# Mutating a minibinder against an arginyl tRNA synthetase domain

The target is an arginyl tRNA synthetase N-terminal domain-containing protein from Candidatus Saccharibacteria.

Target sequence: MEQIISQVVKQLFDQDISVQLTRPDPKFGDFATNVALQLAKPLGKNPREIAETIAEKLRKQEEFSEVSVAGPGFINVKLSDQAVLNFLKERANDKARRSNSCN

Starting binder: MLELSAREFLRIALTVLESGDESDLAMFSRYVRNNSESRERRELPRLFVEFRSGRFSPGVRERLQRLFSSIAADGSEEDRRAARRLLEAIRRLQ

A model of the two together, with the target as the first chain:
Amino acid sequence: MEQIISQVVKQLFDQDISVQLTRPDPKFGDFATNVALQLAKPLGKNPREIAETIAEKLRKQEEFSEVSVAGPGFINVKLSDQAVLNFLKERANDKARRSNSCN
Amino acid sequence: MLELSAREFLRIALTVLESGDESDLAMFSRYVRNNSESRERRELPRLFVEFRSGRFSPGVRERLQRLFSSIAADGSEEDRRAARRLLEAIRRLQ
Repeated sequence: MEQIISQVVKQLFDQDISVQLTRPDPKFGDFATNVALQLAKPLGKNPREIAETIAEKLRKQEEFSEVSVAGPGFINVKLSDQAVLNFLKERANDKARRSNSCN
Repeated sequence: MLELSAREFLRIALTVLESGDESDLAMFSRYVRNNSESRERRELPRLFVEFRSGRFSPGVRERLQRLFSSIAADGSEEDRRAARRLLEAIRRLQ
């Protein structure tokens, strides 16, 4: 998911940036990022406007069922059911792999 | 189609429970509500909330184990064997 957001930022602004996701209160979404705030200085633009531009592009991605902009430019995302399944499968597989290594 | 085998479902469920992450539980609960036709599967996220909020409740733990067993019984022989391992893991949770 960080890669998807990084690609969108690269497409929109030609910036290579490491996107970090955080976990907001679940009622706001599944993940949040401050990437728009990080981009405000390099782009010389209002971070909220940057966030709205990014959010509009992200809403077209099948991985995100909802995308919202909060506060000064935080982007909250909610995963689609398929993306939730893929995310949880990866976490479960990582745990199973560690257990299996004790064979 | 987003339906999981009983084994895969229970493995994911246990992972969510062990993580302690409220966001993971919310994601799992939403997925289950939207995609599971089984009453037993739909009950699991609610029981997870009770299990965590009760800190340590022997009655809730036993209900959780029974629900895991019921979900596994609807699966294949392989699913039932895998579920028994997962049920042992519940005993270590607080």

All structures and binding effects here are computed, and none is measured.

1. Problem: The starting binder is the baseline. Its S19 and E22 graze target R91 and P26, and S23 rests on target R23. What follows from S to M at position 19, E to V at 22 and S to T at 23? Solution: The predicted effect is negative, with no reliable pose. Two β-branched residues may suit the start of helix 2 poorly.

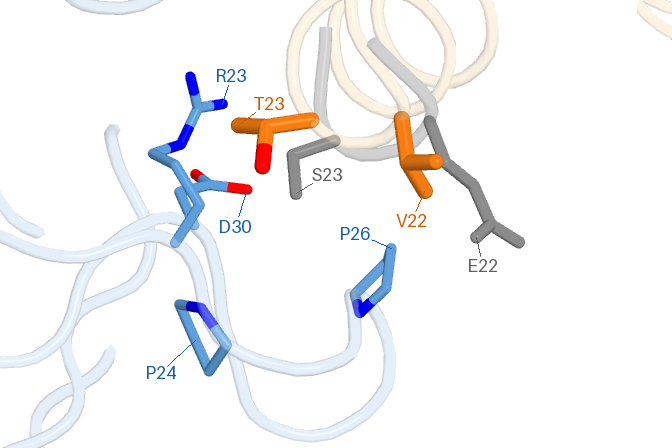
Mutations at 22 and 23, overlaid on the baseline pose near target R23 and P26, with old side chains gray, new ones orange and target residues blue. Each close-up shows one of several predicted models, with close polar atoms joined by dashes; the discussion ignores those that don't recur across predictions.

2. Problem: Binder D24 forms salt bridges with target R23 and R91, and M27 contacts target D30, V84 and F87. What about E to P at position 22, D to L at 24 and M to V at 27? Solution: The calculation strongly disfavors this mutant, and its placement is uncertain. Leucine cannot pair with arginines, and valine may lack methionine's reach.

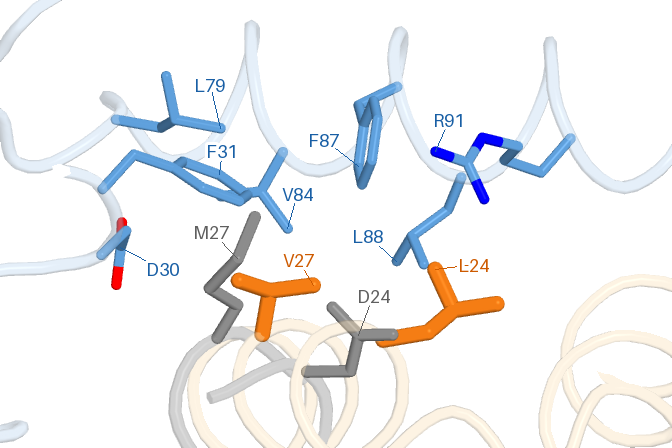
L24 and V27 near target V84, F87 and R91.

3. Problem: Binder L2 touches target D81 and Q82, Y31 touches target L85, and V60 has no steady contact. How do L to I at position 2, Y to F at 31 and V to I at 60 fare? Solution: The predicted effect is positive, making this the baseline. I2 keeps its partners, F31 adds target D81, and M27 reaches target L79. Losing the hydroxyl may let the ring settle better, though no mutation is isolated.

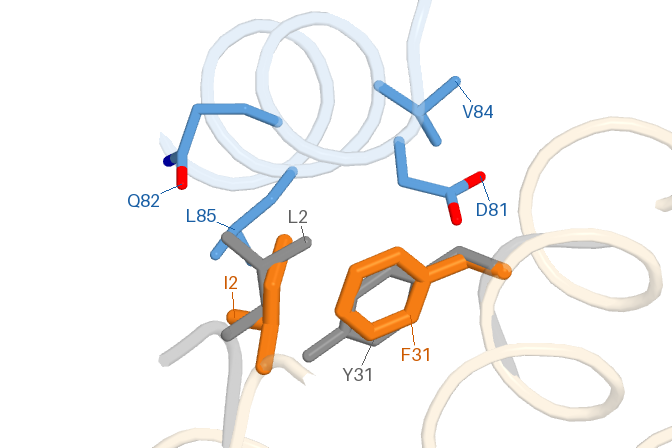
I2 and F31 beside target D81, Q82 and L85.

4. Problem: Binder I12 leans on target L88. R30 pairs with target D30, touches target K78 and hydrogen-bonds to target L79's backbone. What comes of I to V at position 12, M to W at 27 and R to K at 30? Solution: The mutant is heavily disfavored, with no dependable pose. Tryptophan may crowd methionine's site, while lysine offers fewer hydrogen bonds than arginine.

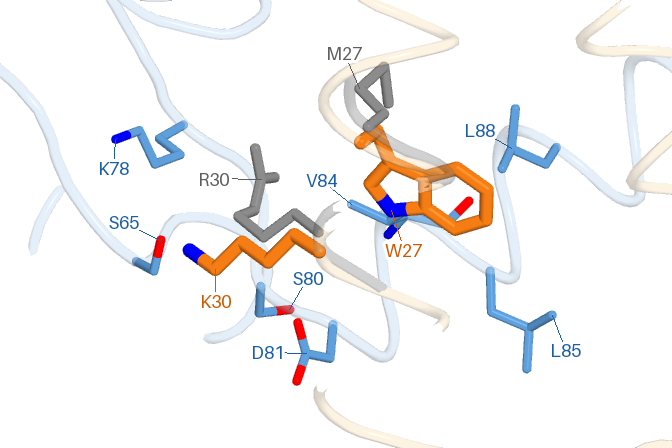
W27 and K30 overlaid on the baseline pose near target K78 and V84.

5. Problem: Binder R11 touches target A92, and V16 touches target L88. What happens with R to K at position 11, V to I at 16 and D to K at 24? Solution: The predicted effect is strongly negative, and the docking is unclear. Lysine probably repels the target arginines that D24 attracts.

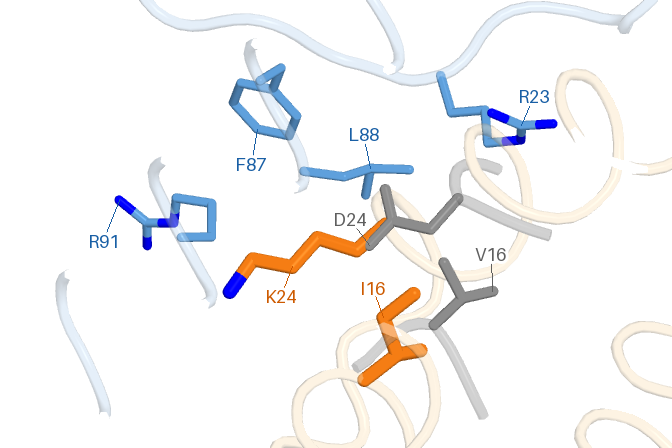
I16 and K24 near target R23, L88 and R91.

6. Problem: Binder E8 brushes target K89, F31 covers target D81 and L85, and N35 hydrogen-bonds to that aspartate. What about E to L at position 8, F to N at 31 and N to D at 35? Solution: Strongly disfavored, this mutant finds no convincing pose. It plausibly uncovers a hydrophobic patch and sets acid against acid.

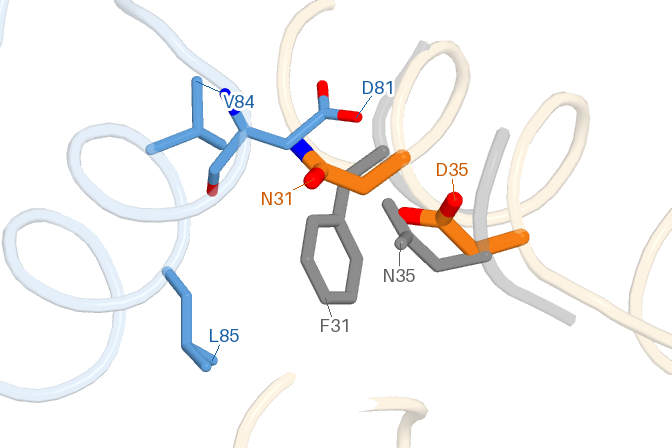
N31 and D35 overlaid on the baseline pose by target D81 and L85.

7. Problem: Binder R11, S23 and R30 meet target A92, R23 and D30, respectively. How do R to Y at position 11, S to D at 23 and R to E at 30 fare? Solution: The predicted effect is sharply negative. Y11 loses contact, while D23 gains a backbone hydrogen bond with target R23. E30 pairs with target K78 but sits near target D30, where repulsion likely costs it.

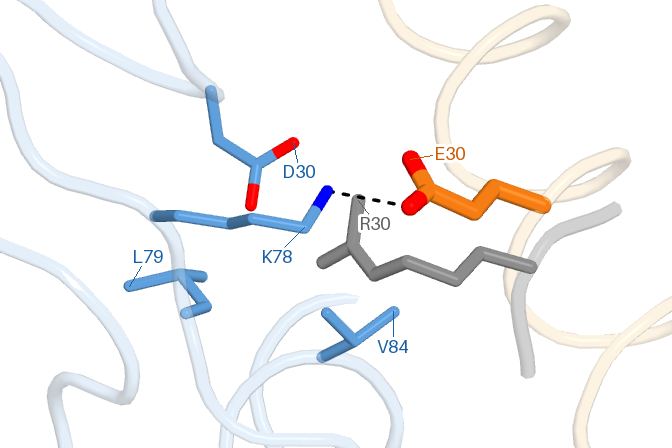
E30 with target D30, K78 and L79.

8. Problem: Binder E18 pairs with target K95, and S23 and D24 both meet target R23. What results from E to F at position 18, S to Y at 23 and D to Y at 24? Solution: The calculation disfavors it. F18 scarcely reaches its partner, Y23 hydrogen-bonds to target R23's backbone, and Y24 lies against target F87, L88 and R91. The added packing apparently cannot repay the lost salt bridges.

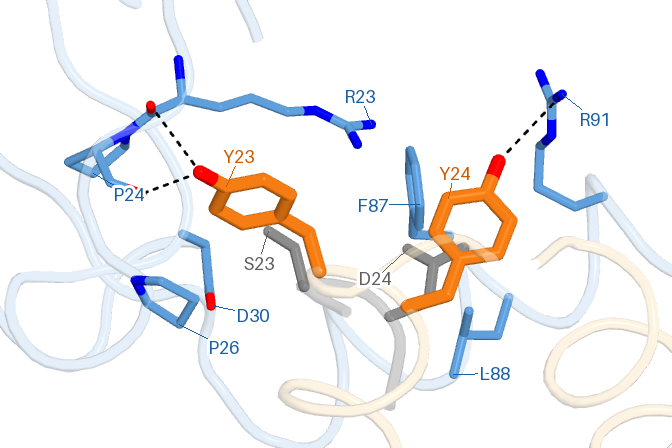
Y23 and Y24 near target R23, F87 and R91.

9. Problem: Binder V16 contacts target L88, E22 skims target P26, and N34 hydrogen-bonds to target D81. What about V to A at position 16, E to D at 22 and N to F at 34? Solution: A large negative effect is predicted, without a trustworthy pose. Phenylalanine cannot supply that hydrogen bond, and alanine may leave a gap.

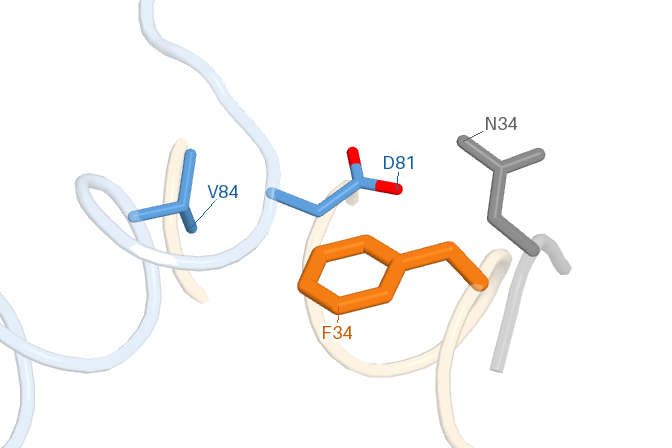
F34 near target D81 and V84.

10. Problem: Binder M27 spans target D30, L79, V84 and F87, while binder A72 and E88 lack steady contacts. What do M to L at position 27, A to G at 72 and E to A at 88 do? Solution: This mutant is disfavored. L27 misses target L79, and binder V16 and A26 lose their contacts. Branching may shift the fit, or glycine may loosen helix 4.

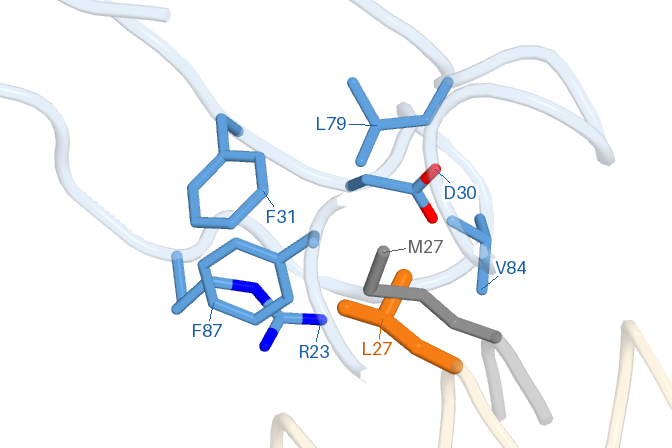
L27 among target D30, L79, V84 and F87.

11. Problem: Binder L4 and I12 lie on target L85 and L88, and M27 reaches target V84. What follows from L to M at position 4, I to V at 12 and M to Q at 27? Solution: The predicted effect is strongly negative. M4 and V12 keep their partners. Q27 hydrogen-bonds to target R23 and D30 but leaves target L79 and V84, suggesting this site prefers a nonpolar chain.

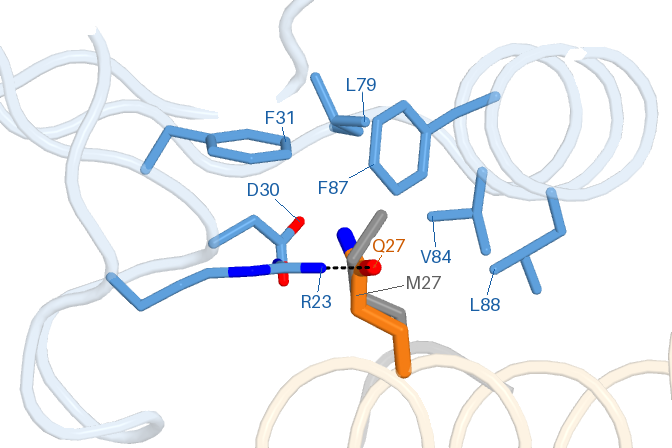
Q27 near target R23, D30 and F87.

12. Problem: Binder R11, I12 and D24 contact the target helix at A92, L88 and R91. What about R to L at position 11, I to R at 12 and D to Q at 24? Solution: The calculation heavily disfavors this mutant and cannot place it reliably. R12 likely brings charge onto a hydrophobic patch, while Q24 removes a useful one.

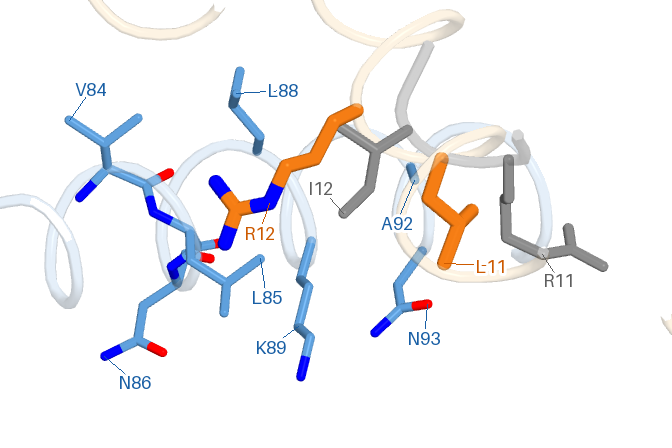
L11 and R12 overlaid on the baseline pose near target L88 and A92.

13. Problem: Binder F28 rests on target L88, and R30 pairs with target D30. How do E to R at position 8, F to T at 28 and R to I at 30 fare? Solution: The predicted effect is very negative, with no credible pose. Threonine probably covers too little of the leucine, and isoleucine cannot form the salt bridge.

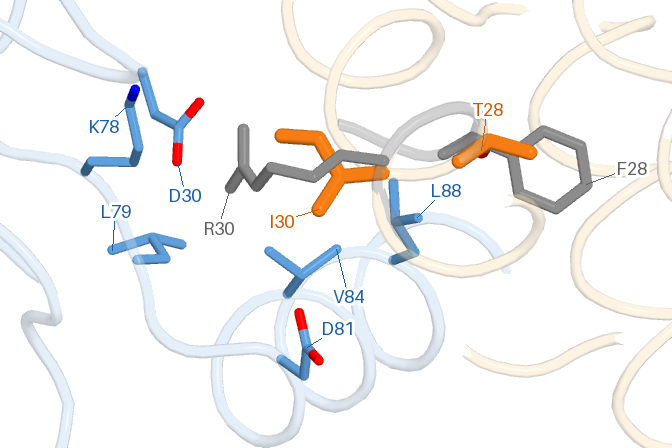
T28 and I30 overlaid on the baseline pose near target D30 and L88.

14. Problem: Binder E18, D24 and F28 meet target K95, R91 and L88. What comes of E to D at position 18, D to G at 24 and F to Y at 28? Solution: The mutant is disfavored. D18 and Y28 preserve their contacts, so the likeliest cause is G24, which gives up both arginines.

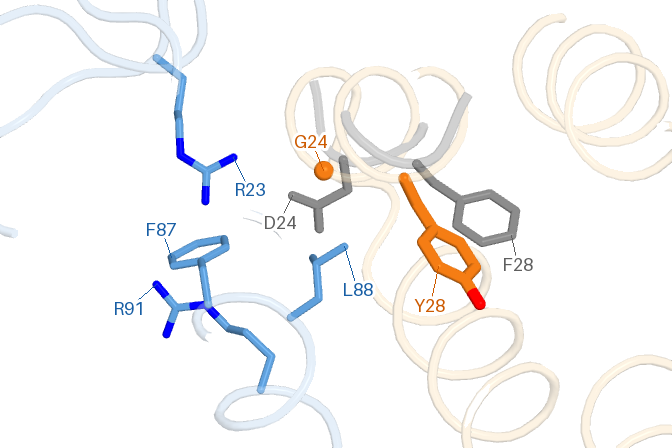
G24 and Y28 near target R23, L88 and R91.

15. Problem: Binder L4 and F31 share target L85, and R30 holds target D30. What about L to E at position 4, R to E at 30 and F to Y at 31? Solution: A negative effect is predicted. E4 hardly touches the leucine, E30 pairs with target K78 instead, and Y31 adds target V84. Binder N34 loses its hydrogen bond. The new contacts seem a poor trade.

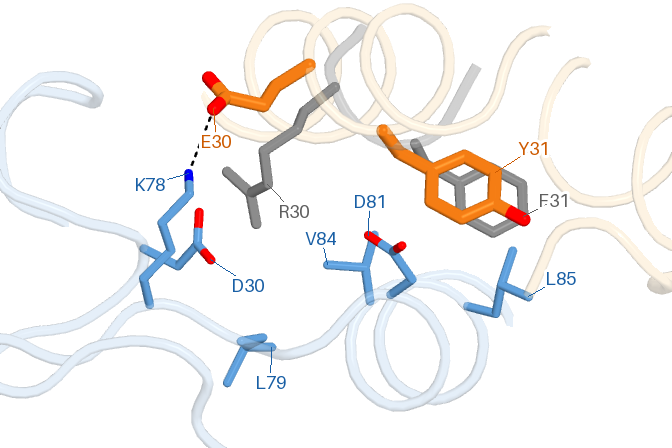
E30 and Y31 near target D30, K78 and L85.

16. Problem: Binder T15 touches target R91 and A92, while S57 and Q65 have no steady partners. What do T to S at position 15, S to T at 57 and Q to K at 65 do? Solution: The calculation favors this mutant, which becomes the baseline. S15 keeps only target A92, binder D21 switches from target R23 to R91, and V16 leaves target L88. These contacts do not clearly explain the gain.

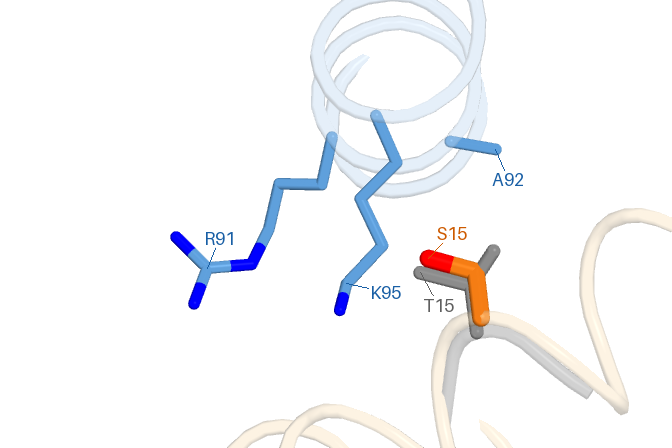
S15 beside target R91, A92 and K95.

17. Problem: Binder M1 has no steady contact, S23 touches target R23, and A26 touches target P26. What follows from M to S at position 1, S to G at 23 and A to R at 26? Solution: The predicted effect is positive, and this is now the baseline. G23 only grazes its partner, while R26 keeps the proline. Binder D21 now bridges both target arginines, V16 regains target L88, and M27 trades target L79 for target F31. Glycine may make room for this fit.

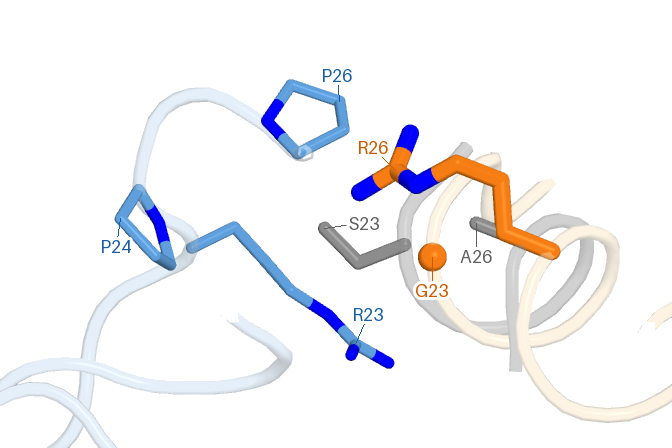
G23 and R26 near target R23 and P26.

18. Problem: Binder G23 skims target R23, D24 pairs with target R23 and R91, and F31 covers target D81 and L85. What about G to A at position 23, D to E at 24 and F to L at 31? Solution: The calculation disfavors it. A23 packs against target R23 and L31 adds target V84, but E24 bridges only to target R91. Aspartate's shorter reach may matter alongside its charge.

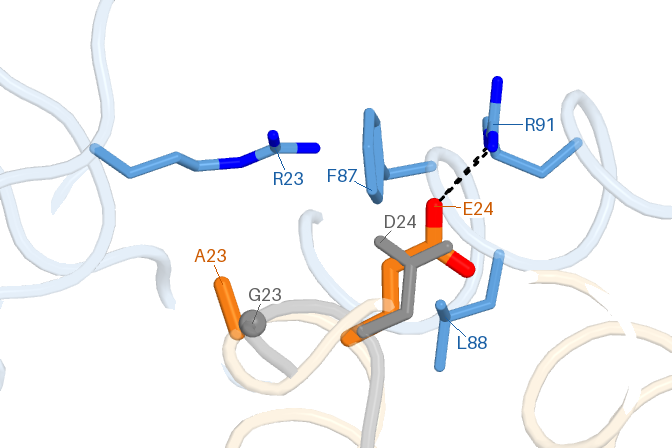
A23 and E24 near target R23, F87 and R91.

The best design is mutant 17, which also carries the mutations of mutants 3 and 16. It is predicted to be far better than the start, with a confidently modelled interface.

Final binder: SIELSAREFLRIALSVLESGDEGDLRMFSRFVRNNSESRERRELPRLFVEFRSGRFTPGIRERLKRLFSSIAADGSEEDRRAARRLLEAIRRLQ

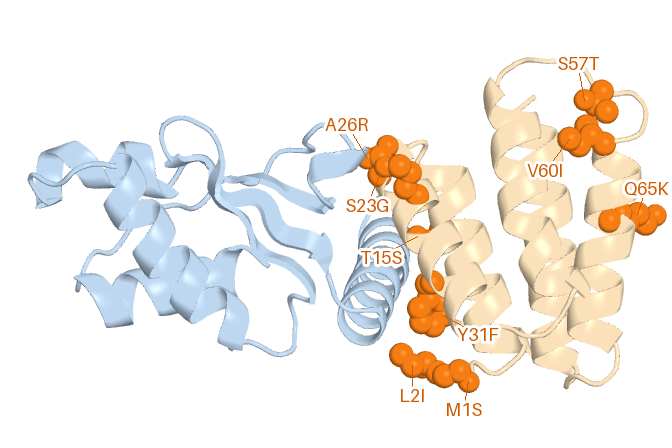
The final complex, with the target pale blue, the binder pale orange and side chains changed from the start as orange spheres.

What does this target want? The predictions favor hydrophobic cover for its V84, L85, F87 and L88, supplied by binder L4, I12, V16, F28, F31 and the flexible, unbranched M27. Around that core they favor matched polar partners: binder D21 and D24 for target R23 and R91, binder R30 for target D30 and the L79 backbone, and binder N34 and N35 for target D81. Small residues at binder positions 15 and 23 are compatible with the best fit.

Every mutant replacing binder D24, M27 or R30 is disfavored, even with similar side chains. The predictions also argue against adding charge to the hydrophobic patch or placing acids beside target D30 and D81. Because the mutations always come in threes, each preference remains an inference.